A nanobody against a response regulator domain

The target was a response regulatory domain-containing protein from a Dehalococcoidia bacterium, and the sequence used may be just one domain of it. The site lay along an exposed strand, the loop after it, and a helix with both acidic and hydrophobic side chains. The binder was a 118-residue nanobody. All structures and outcomes here were computed by a prediction model, and none was tested experimentally.

The target sequence: MQEQRRVLVVGRDTDDMDTVTSTLEGSGYSVTGTLHDDIAIDLAASSEFDAILMADMTQKERTELRGEVLRKQPKIKVVQAEGPESVLTLLKQALR

The starting nanobody: QVQLVETGGGLVQAGGSLRLSCATSGFRHKILFMGWYRQAPGKERELVASIFGGKSKFYADSVKGRFTISRDNAKNTISLEMNSLKPDDTAVYYCNIEEGGSYGTSNWGQGTQVTVSS

Co-folded model of the target and the binder:
């Protein structure tokens, strides 16, 4: 049985989140996501993820969320994307 | 105005089952995230189960295999089927949604009590 990689997606834009989720699920990833950082932290506290992908966030927002998530899962890979076009490439690179 | 009403809580013996429902209304935008949280006395609130993007389901490790979250789009309800209940599942259960287009805005219900006796 092949273990599916688990990805937590955090973003700000509903349409981009739909696109990112569809793209990643279409490539075989298990995806869950949220628009809220406190929910992302709760998810990271409740289950293990291979990567967190942060989209459509300012640098300050990304820095703060990364710190909180790494406290919960120090080995999680952190991926930062400007939009849905680059997410698969960046994720594959982070998870090589 | 967004409104959330939780129902279905109660007292049940260990090993029993309950089905929670959350009636939702008043949305102006697409709902992206729907979740169930719980909080027991003296403990922090924890996310139990959620649906993201209408299909992506998440379960906390403590309830995986025992709880099932579902959504009925036609009835605007979110349900949590809880099986094989344990005393440790005793808590107030809250539903929560994220509506798109609103930064940081969450909508919560008033909660429904679940008590599991040994």
């Amino acid at each position: 049985m092949q273990e599916q990689r688990r990805v937590l997606v955090v973003g700000r834009d509903t349409d981009d989140m739909d696109t990112v989720t569809s793209t990643l699920e279409g490539s075989g990833y298990s995806v869950t996501g949220t628009l809220h950082d406190d929910i992302a932290i709760d998810l990271a506290a409740s289950s293990e993820f291979d990567a967190i992908l942060m989209a459509d966030m300012t640098q300050k927002e990304r820095t703060e969320l990364r710190g909180e998530v790494l406290r919960k899962q120090p080995k999680i890979k952190v991926v930062q994307a400007e939009g849905p076009e680059s997410v698969l490439t960046l994720l594959k690179q982070a998870l090589r | 105005q967004v409104q959330l009403v939780e129902t279905g809580g109660g007292l049940v013996q260990a090993g029993g089952s309950l089905r929670l429902s959350c009636a939702t209304s008043g949305f102006r935008h697409k709902i992206l995230f729907m979740g169930w949280y719980r909080q027991a006395p003296g403990k922090e609130r924890e996310l139990v189960a959620s649906i993201f993007g209408g299909k992506s389901k998440f379960y906390a490790d403590s309830v995986k295999g025992r709880f099932t979250i579902s959504r009925d789009n036609a009835k605007n309800t979110i349900s949590l089927e809880m099986n094989s209940l344990k005393p440790d599942d005793t808590a107030v259960y809250y539903c929560n949604i994220e509506e798109g287009g609103s930064y940081g805005t969450s909508n919560w219900g008033q909660g429904t009590q679940v008590t599991v006796s040994s």

Numbering ran sequentially along each chain, without an antibody scheme. At the start, the nanobody's Phe52 lay on the target's strand around Gly33, Phe33 and Phe58 met the helix at Ile39 and Leu43, and Glu98 reached the loop around His36. Every mutation was made in the nanobody, and each mutant was compared with the template, meaning the best design so far.

The first mutant had arginine in place of Lys30, isoleucine in place of Phe33 and tyrosine in place of Gly101. The modelled interface deteriorated, and no reliable pose emerged. In CDR1, Lys30 had formed a salt bridge with the target's Asp18, and Phe33 had rested on its Ile39. Arginine kept the charge, so altered shape or bulk may have been responsible.

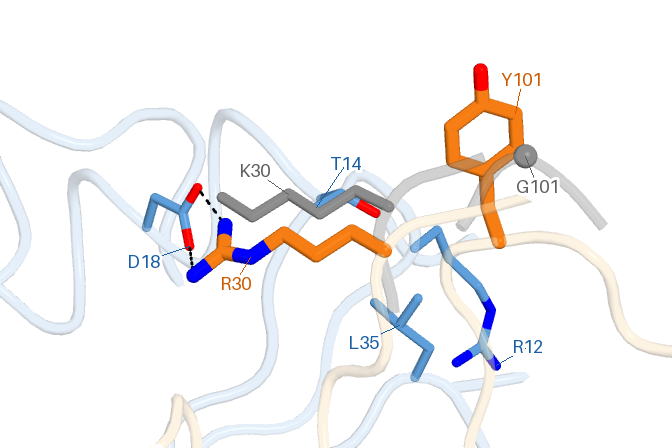
Arginine at 30 and tyrosine at 101 near the target's Thr14 and Asp18, with old side chains gray, new ones orange and target residues blue. In every panel, a dashed line is a polar contact in that particular model; the discussion ignores those that don't recur across predictions.

Asparagine in place of Lys30, tyrosine in place of Phe33 and methionine in place of Phe58 gave a poorer predicted binder. Asparagine removed the charge facing the target's Asp18, and methionine replaced a CDR2 ring lying on its Leu43 and Phe49. With the pose uncertain, the cause remained open.

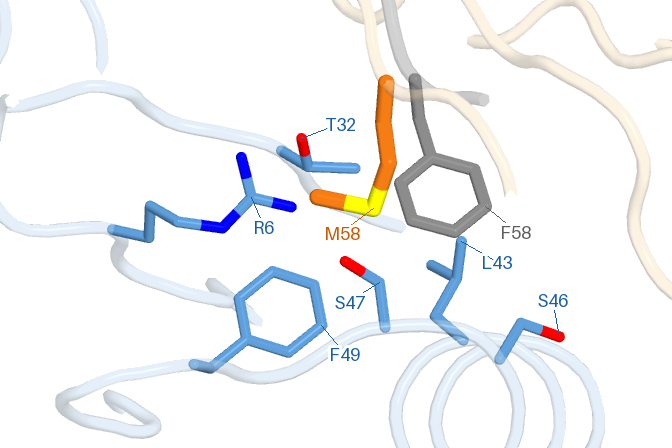
Methionine in place of Phe58, near the target's Leu43, Ser46 and Phe49.

With proline in place of both Glu98 and Gly101, and serine in place of Thr105, predicted affinity fell. Glu98 had hydrogen-bonded to the target's Thr34, Leu35 and His36. Proline could not supply those side-chain bonds and may have distorted CDR3, though no dependable pose showed this.

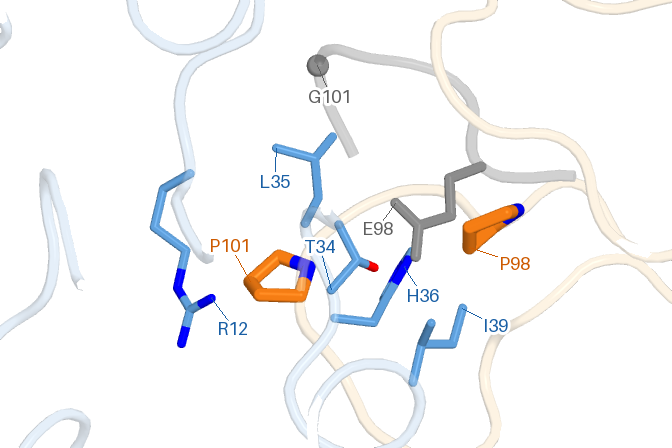
Prolines at 98 and 101, laid onto the template's pose, near the target's Thr34, Leu35 and His36.

Asparagine in place of Glu98, valine in place of Glu99 and histidine in place of Gly104 were together predicted to destabilize the complex. The model could not settle on a placement. Asparagine was perhaps too short for the bonds Glu98 had made, while histidine added bulk near the target's His36.

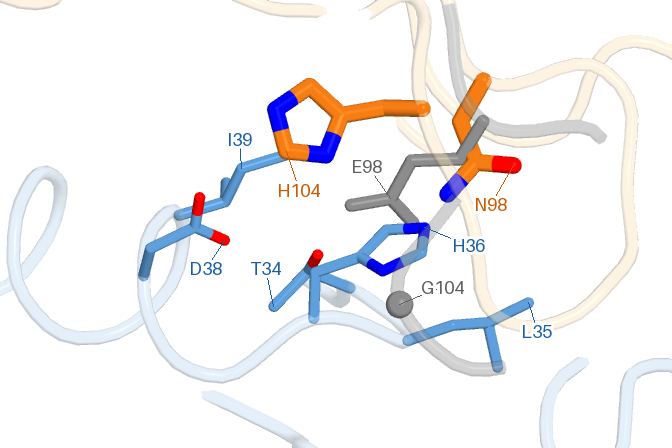
Asparagine at 98 and histidine at 104, near the target's Thr34, His36 and Asp38.

The next mutant carried tyrosine in place of both Phe33 and Ser56, and proline in place of Asn96. It was expected to be a weaker binder, and its pose was doubtful. Ser56 had hydrogen-bonded to the target's Glu25 and Val31 backbone, where a ring might fit badly. Proline could also have disturbed the base of CDR3.

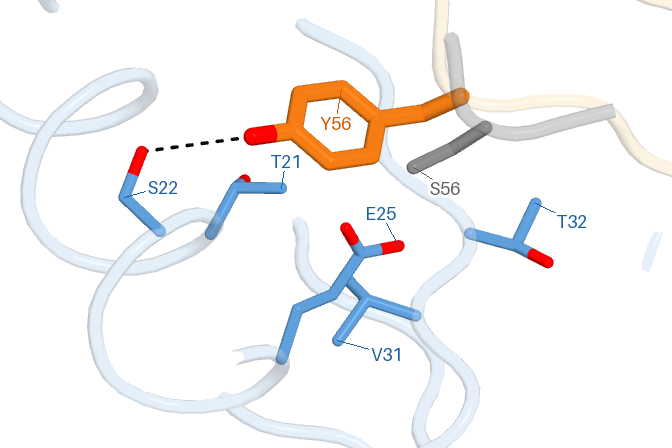
Tyrosine in place of Ser56, near the target's Glu25 and Val31.

Tyrosine in place of Phe58, with serine in place of Thr105, lowered predicted affinity and left the docking unresolved. Both changes were conservative, and Thr105 had bonded to the target's His36 through its backbone, which serine retained. The contacts offered no clear explanation.

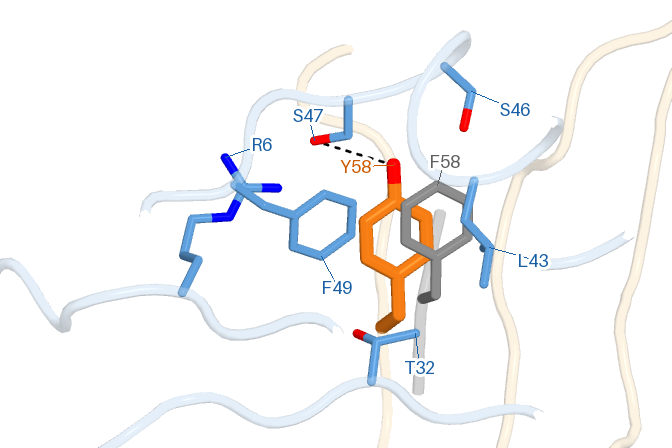
Tyrosine in place of Phe58, near the target's Leu43, Ser47 and Phe49.

Valine in place of Leu32, alanine in place of Phe58 and threonine in place of Ser106 left predicted affinity about the same. Valine kept contact with the target's Leu35 but lost Thr14. Alanine gave up the ring's packing around the target's Leu43 and touched Thr32 instead, so that ring appeared dispensable here. The template stayed.

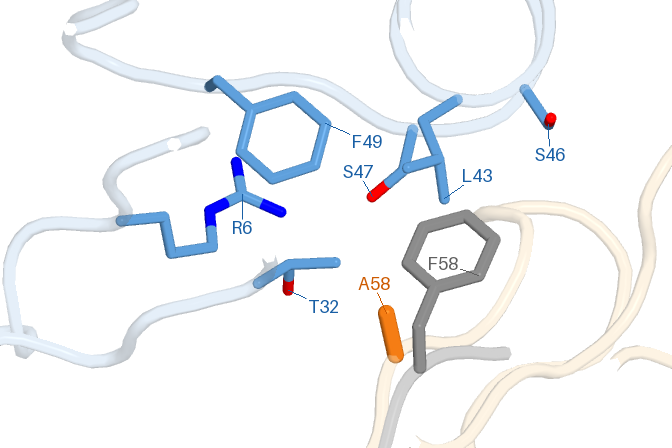
Alanine in place of Phe58, near the target's Thr32, Leu43 and Phe49.

The modelled interface deteriorated with histidine in place of Phe52, asparagine in place of Ser102 and proline in place of Gly104. No trustworthy pose was found. Phe52 had covered the target's Met17 and the strand from Thr32 to Thr34, a patch that may suit a smaller, more polar ring less well. The CDR3 mutations could equally have contributed.

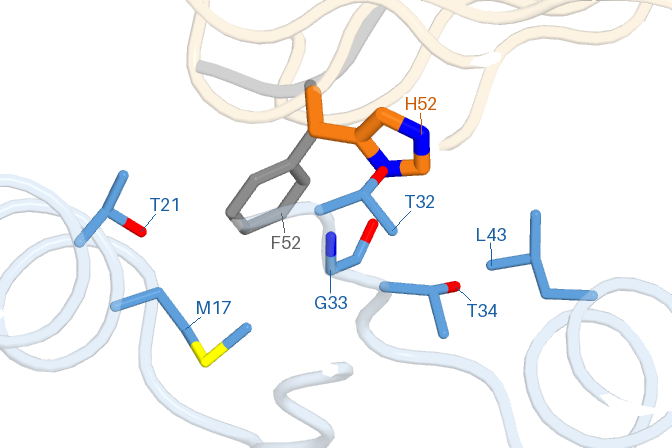
Histidine in place of Phe52, laid onto the template's pose, near the target's Met17 and Gly33.

Tyrosine in place of Phe52 and threonine in place of Ser106 made little difference to predicted binding. Tyrosine still lay on the target's Met17 and Gly33, though no longer on Thr32 and Thr34, while threonine leaned against His36. Glycine leaves room for a flat ring against a strand, which may explain the tolerance. Neither mutation was kept.

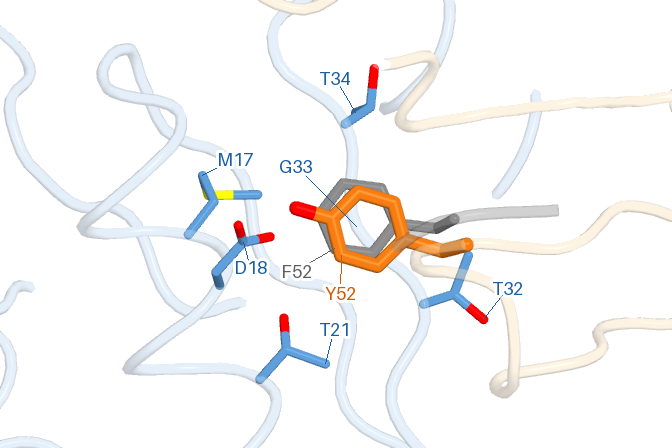
Tyrosine in place of Phe52, near the target's Met17, Gly33 and Thr34.

Isoleucine in place of Ser50 and asparagine in place of Glu98 made a poorer predicted binder, without a convincing pose. Ser50 had only grazed the target's Thr32 and Leu43, so isoleucine may have crowded them. Shortening Glu98 again put its hydrogen bonds at risk, but the effects could not be separated.

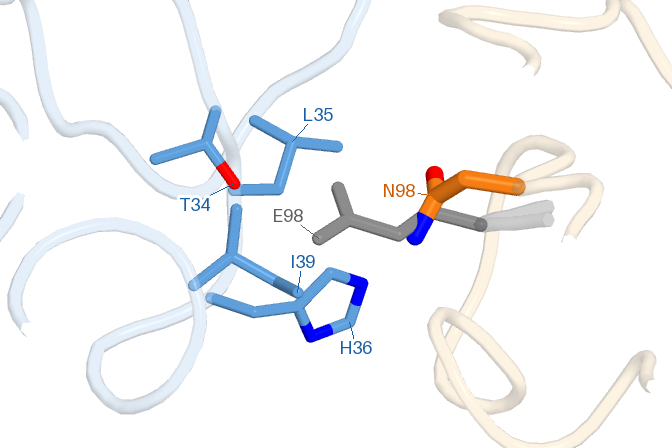
Asparagine in place of Glu98, near the target's Thr34, Leu35 and His36.

With leucine in place of Phe33 and arginine in place of Tyr103, predicted affinity rose sharply. Both new residues touched the target more lightly than the old ones, which had packed on its Ile39 and Arg12 respectively. The gains came in the nanobody's framework: Tyr37 met the target's Ile39, Arg45 paired with its Asp38, and Ala60 met its Ser46. Perhaps losing the rings let the framework settle against the helix. This mutant became the template.

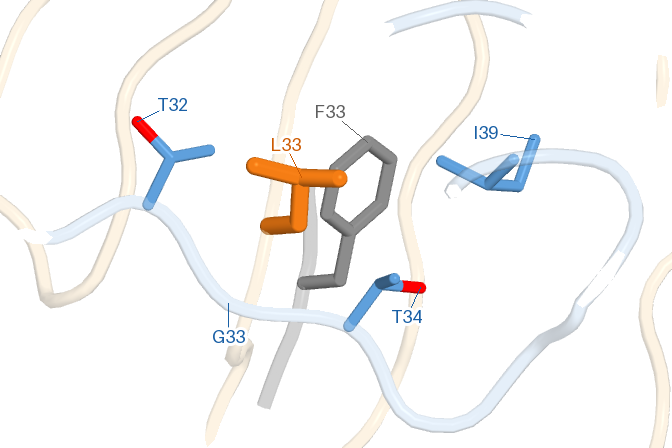
Leucine in place of Phe33, near the target's Thr32, Gly33, Thr34 and Ile39.

Glycine in place of Arg28, phenylalanine in place of Leu33 and arginine in place of Glu98 were predicted to stabilize the complex. The pose shifted. Arg98 gave up glutamate's bonds to the target's Thr34 and Leu35, but packed on His36 and Ile39 and formed a salt bridge with Asp38, plausibly a better match for the acidic helix. The restored Phe33 lay on the target's Ile39, so leucine was not required, and position 28 made no lasting contact either way. The nanobody's Tyr37 gained a hydrogen bond to the target's Asp42, while Lys30 lost its salt bridge. All three mutations were carried forward.

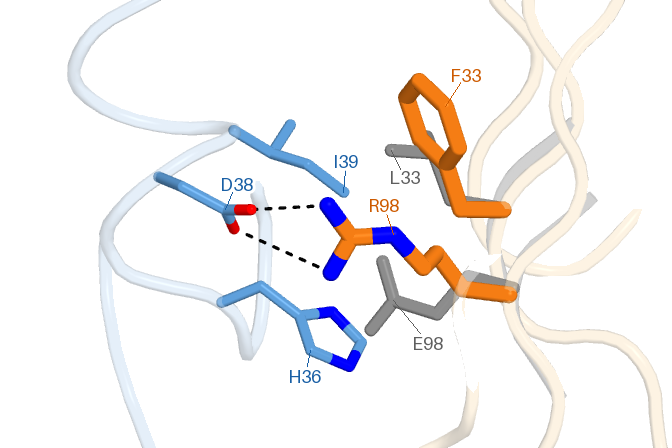
Arginine at 98 and phenylalanine at 33 near the target's His36, Asp38 and Ile39, with the old binder laid onto the new pose.

Then came isoleucine in place of Leu32, glutamine in place of Ser56 and arginine in place of Ser106. The modelled interface improved. Ser56 had by now only brushed the target's Val31, whereas the longer glutamine hydrogen-bonded to the backbone of Val31 and Gly33 and packed on Thr32. Arg106, at a position previously out of contact, formed salt bridges with the target's Asp38 and Asp42. Ile32 remained peripheral. Either the strand bonds or the charge pairing could have helped, and this became the template.

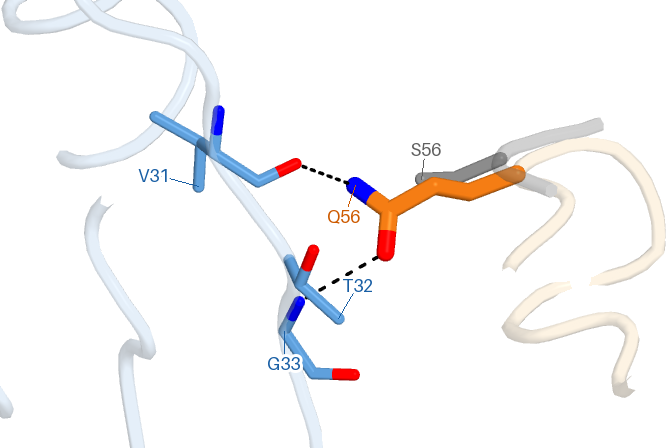
Glutamine in place of Ser56, beside the target's Val31, Thr32 and Gly33.

A mutant with leucine in place of Phe52, proline in place of Ser102 and serine in place of Arg103 was expected to be a weaker binder. Leucine only skimmed the strand that the ring had covered, and lost the target's Met17. Positions 102 and 103 both lost hydrogen bonds to the target's His36. Relieving the like-charge approach between Arg103 and the target's Arg12 apparently did not compensate.

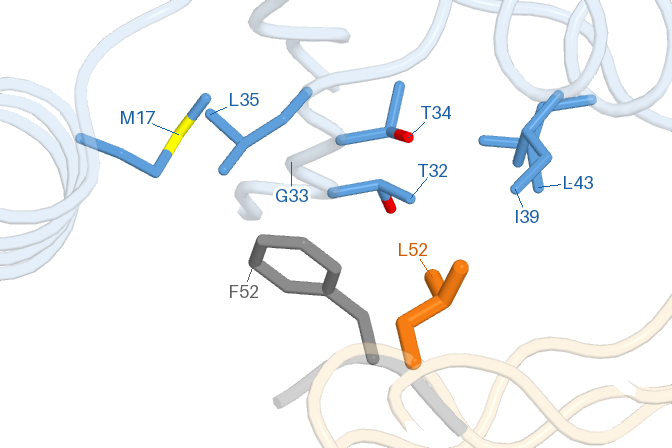
Leucine in place of Phe52, near the target's Met17, Gly33 and Leu35.

Predicted affinity held roughly steady with leucine in place of Gln56, glutamine in place of Gly100 and lysine in place of Gly104. Leucine traded the strand hydrogen bonds for packing on the target's Thr21, Gln100 reached its Thr14, and Lys104 only grazed its Asp38. Some CDR3 bonds to the target's His36 also disappeared. New packing may have offset the losses, and the template was retained.

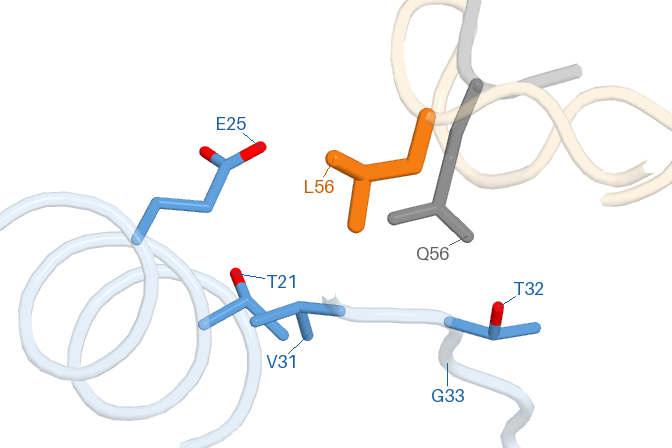
Leucine in place of Gln56, near the target's Thr21, Val31 and Gly33.

Leucine in place of Ile32 and asparagine in place of Phe58 were predicted to destabilize the complex. Leucine packed on the target's Leu35. Asparagine hydrogen-bonded to its Thr32 and Ser47 but lost packing on Ser46 and Ser47, while the nanobody's Asp61 lost a bond to that same Ser47 and approached the target's like-charged Glu48. Since alanine had been tolerated at 58 in an earlier template, added polarity or this rearrangement seemed likelier causes than lost bulk alone.

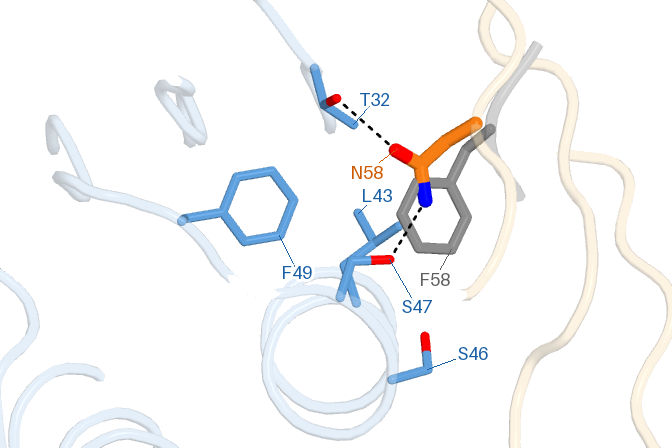
Asparagine in place of Phe58, near the target's Thr32, Leu43 and Ser47.

The best design overall carried Gly28, Ile32, Gln56, Arg98, Arg103 and Arg106, with the original Phe33 restored. It was a far better predicted binder than the starting nanobody, and its interface was modelled with confidence.

Its sequence: QVQLVETGGGLVQAGGSLRLSCATSGFGHKIIFMGWYRQAPGKERELVASIFGGKQKFYADSVKGRFTISRDNAKNTISLEMNSLKPDDTAVYYCNIREGGSRGTRNWGQGTQVTVSS

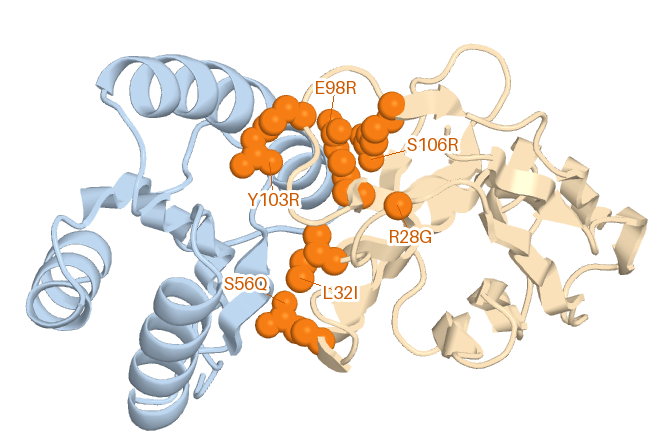
The final complex, with the target pale blue, the nanobody pale orange and side chains that differ from the start as orange spheres.

Because mutations always came in groups, the lessons for individual positions are inferences. The predictions favored long, positive side chains at nanobody positions 98 and 106, facing the target's Asp38 and Asp42, and CDR3 hydrogen bonds to its His36, including one from Arg103. They favored phenylalanine or tyrosine at 52 over the target's Met17 and Gly33, phenylalanine or leucine at 33 near its Ile39, and either glutamine or leucine at 56. The framework shared the interface, with Tyr37 and Leu47 on the target's helix, Glu44 paired with its Lys72 and Asp61 with its Arg6. Phenylalanine at 58 covered the target's Leu43, although alanine was tolerated. The choices to avoid, each seen only in poorer predicted binders, were prolines in CDR3, asparagine at 58 or 98, tyrosine at 33, and histidine or leucine at 52.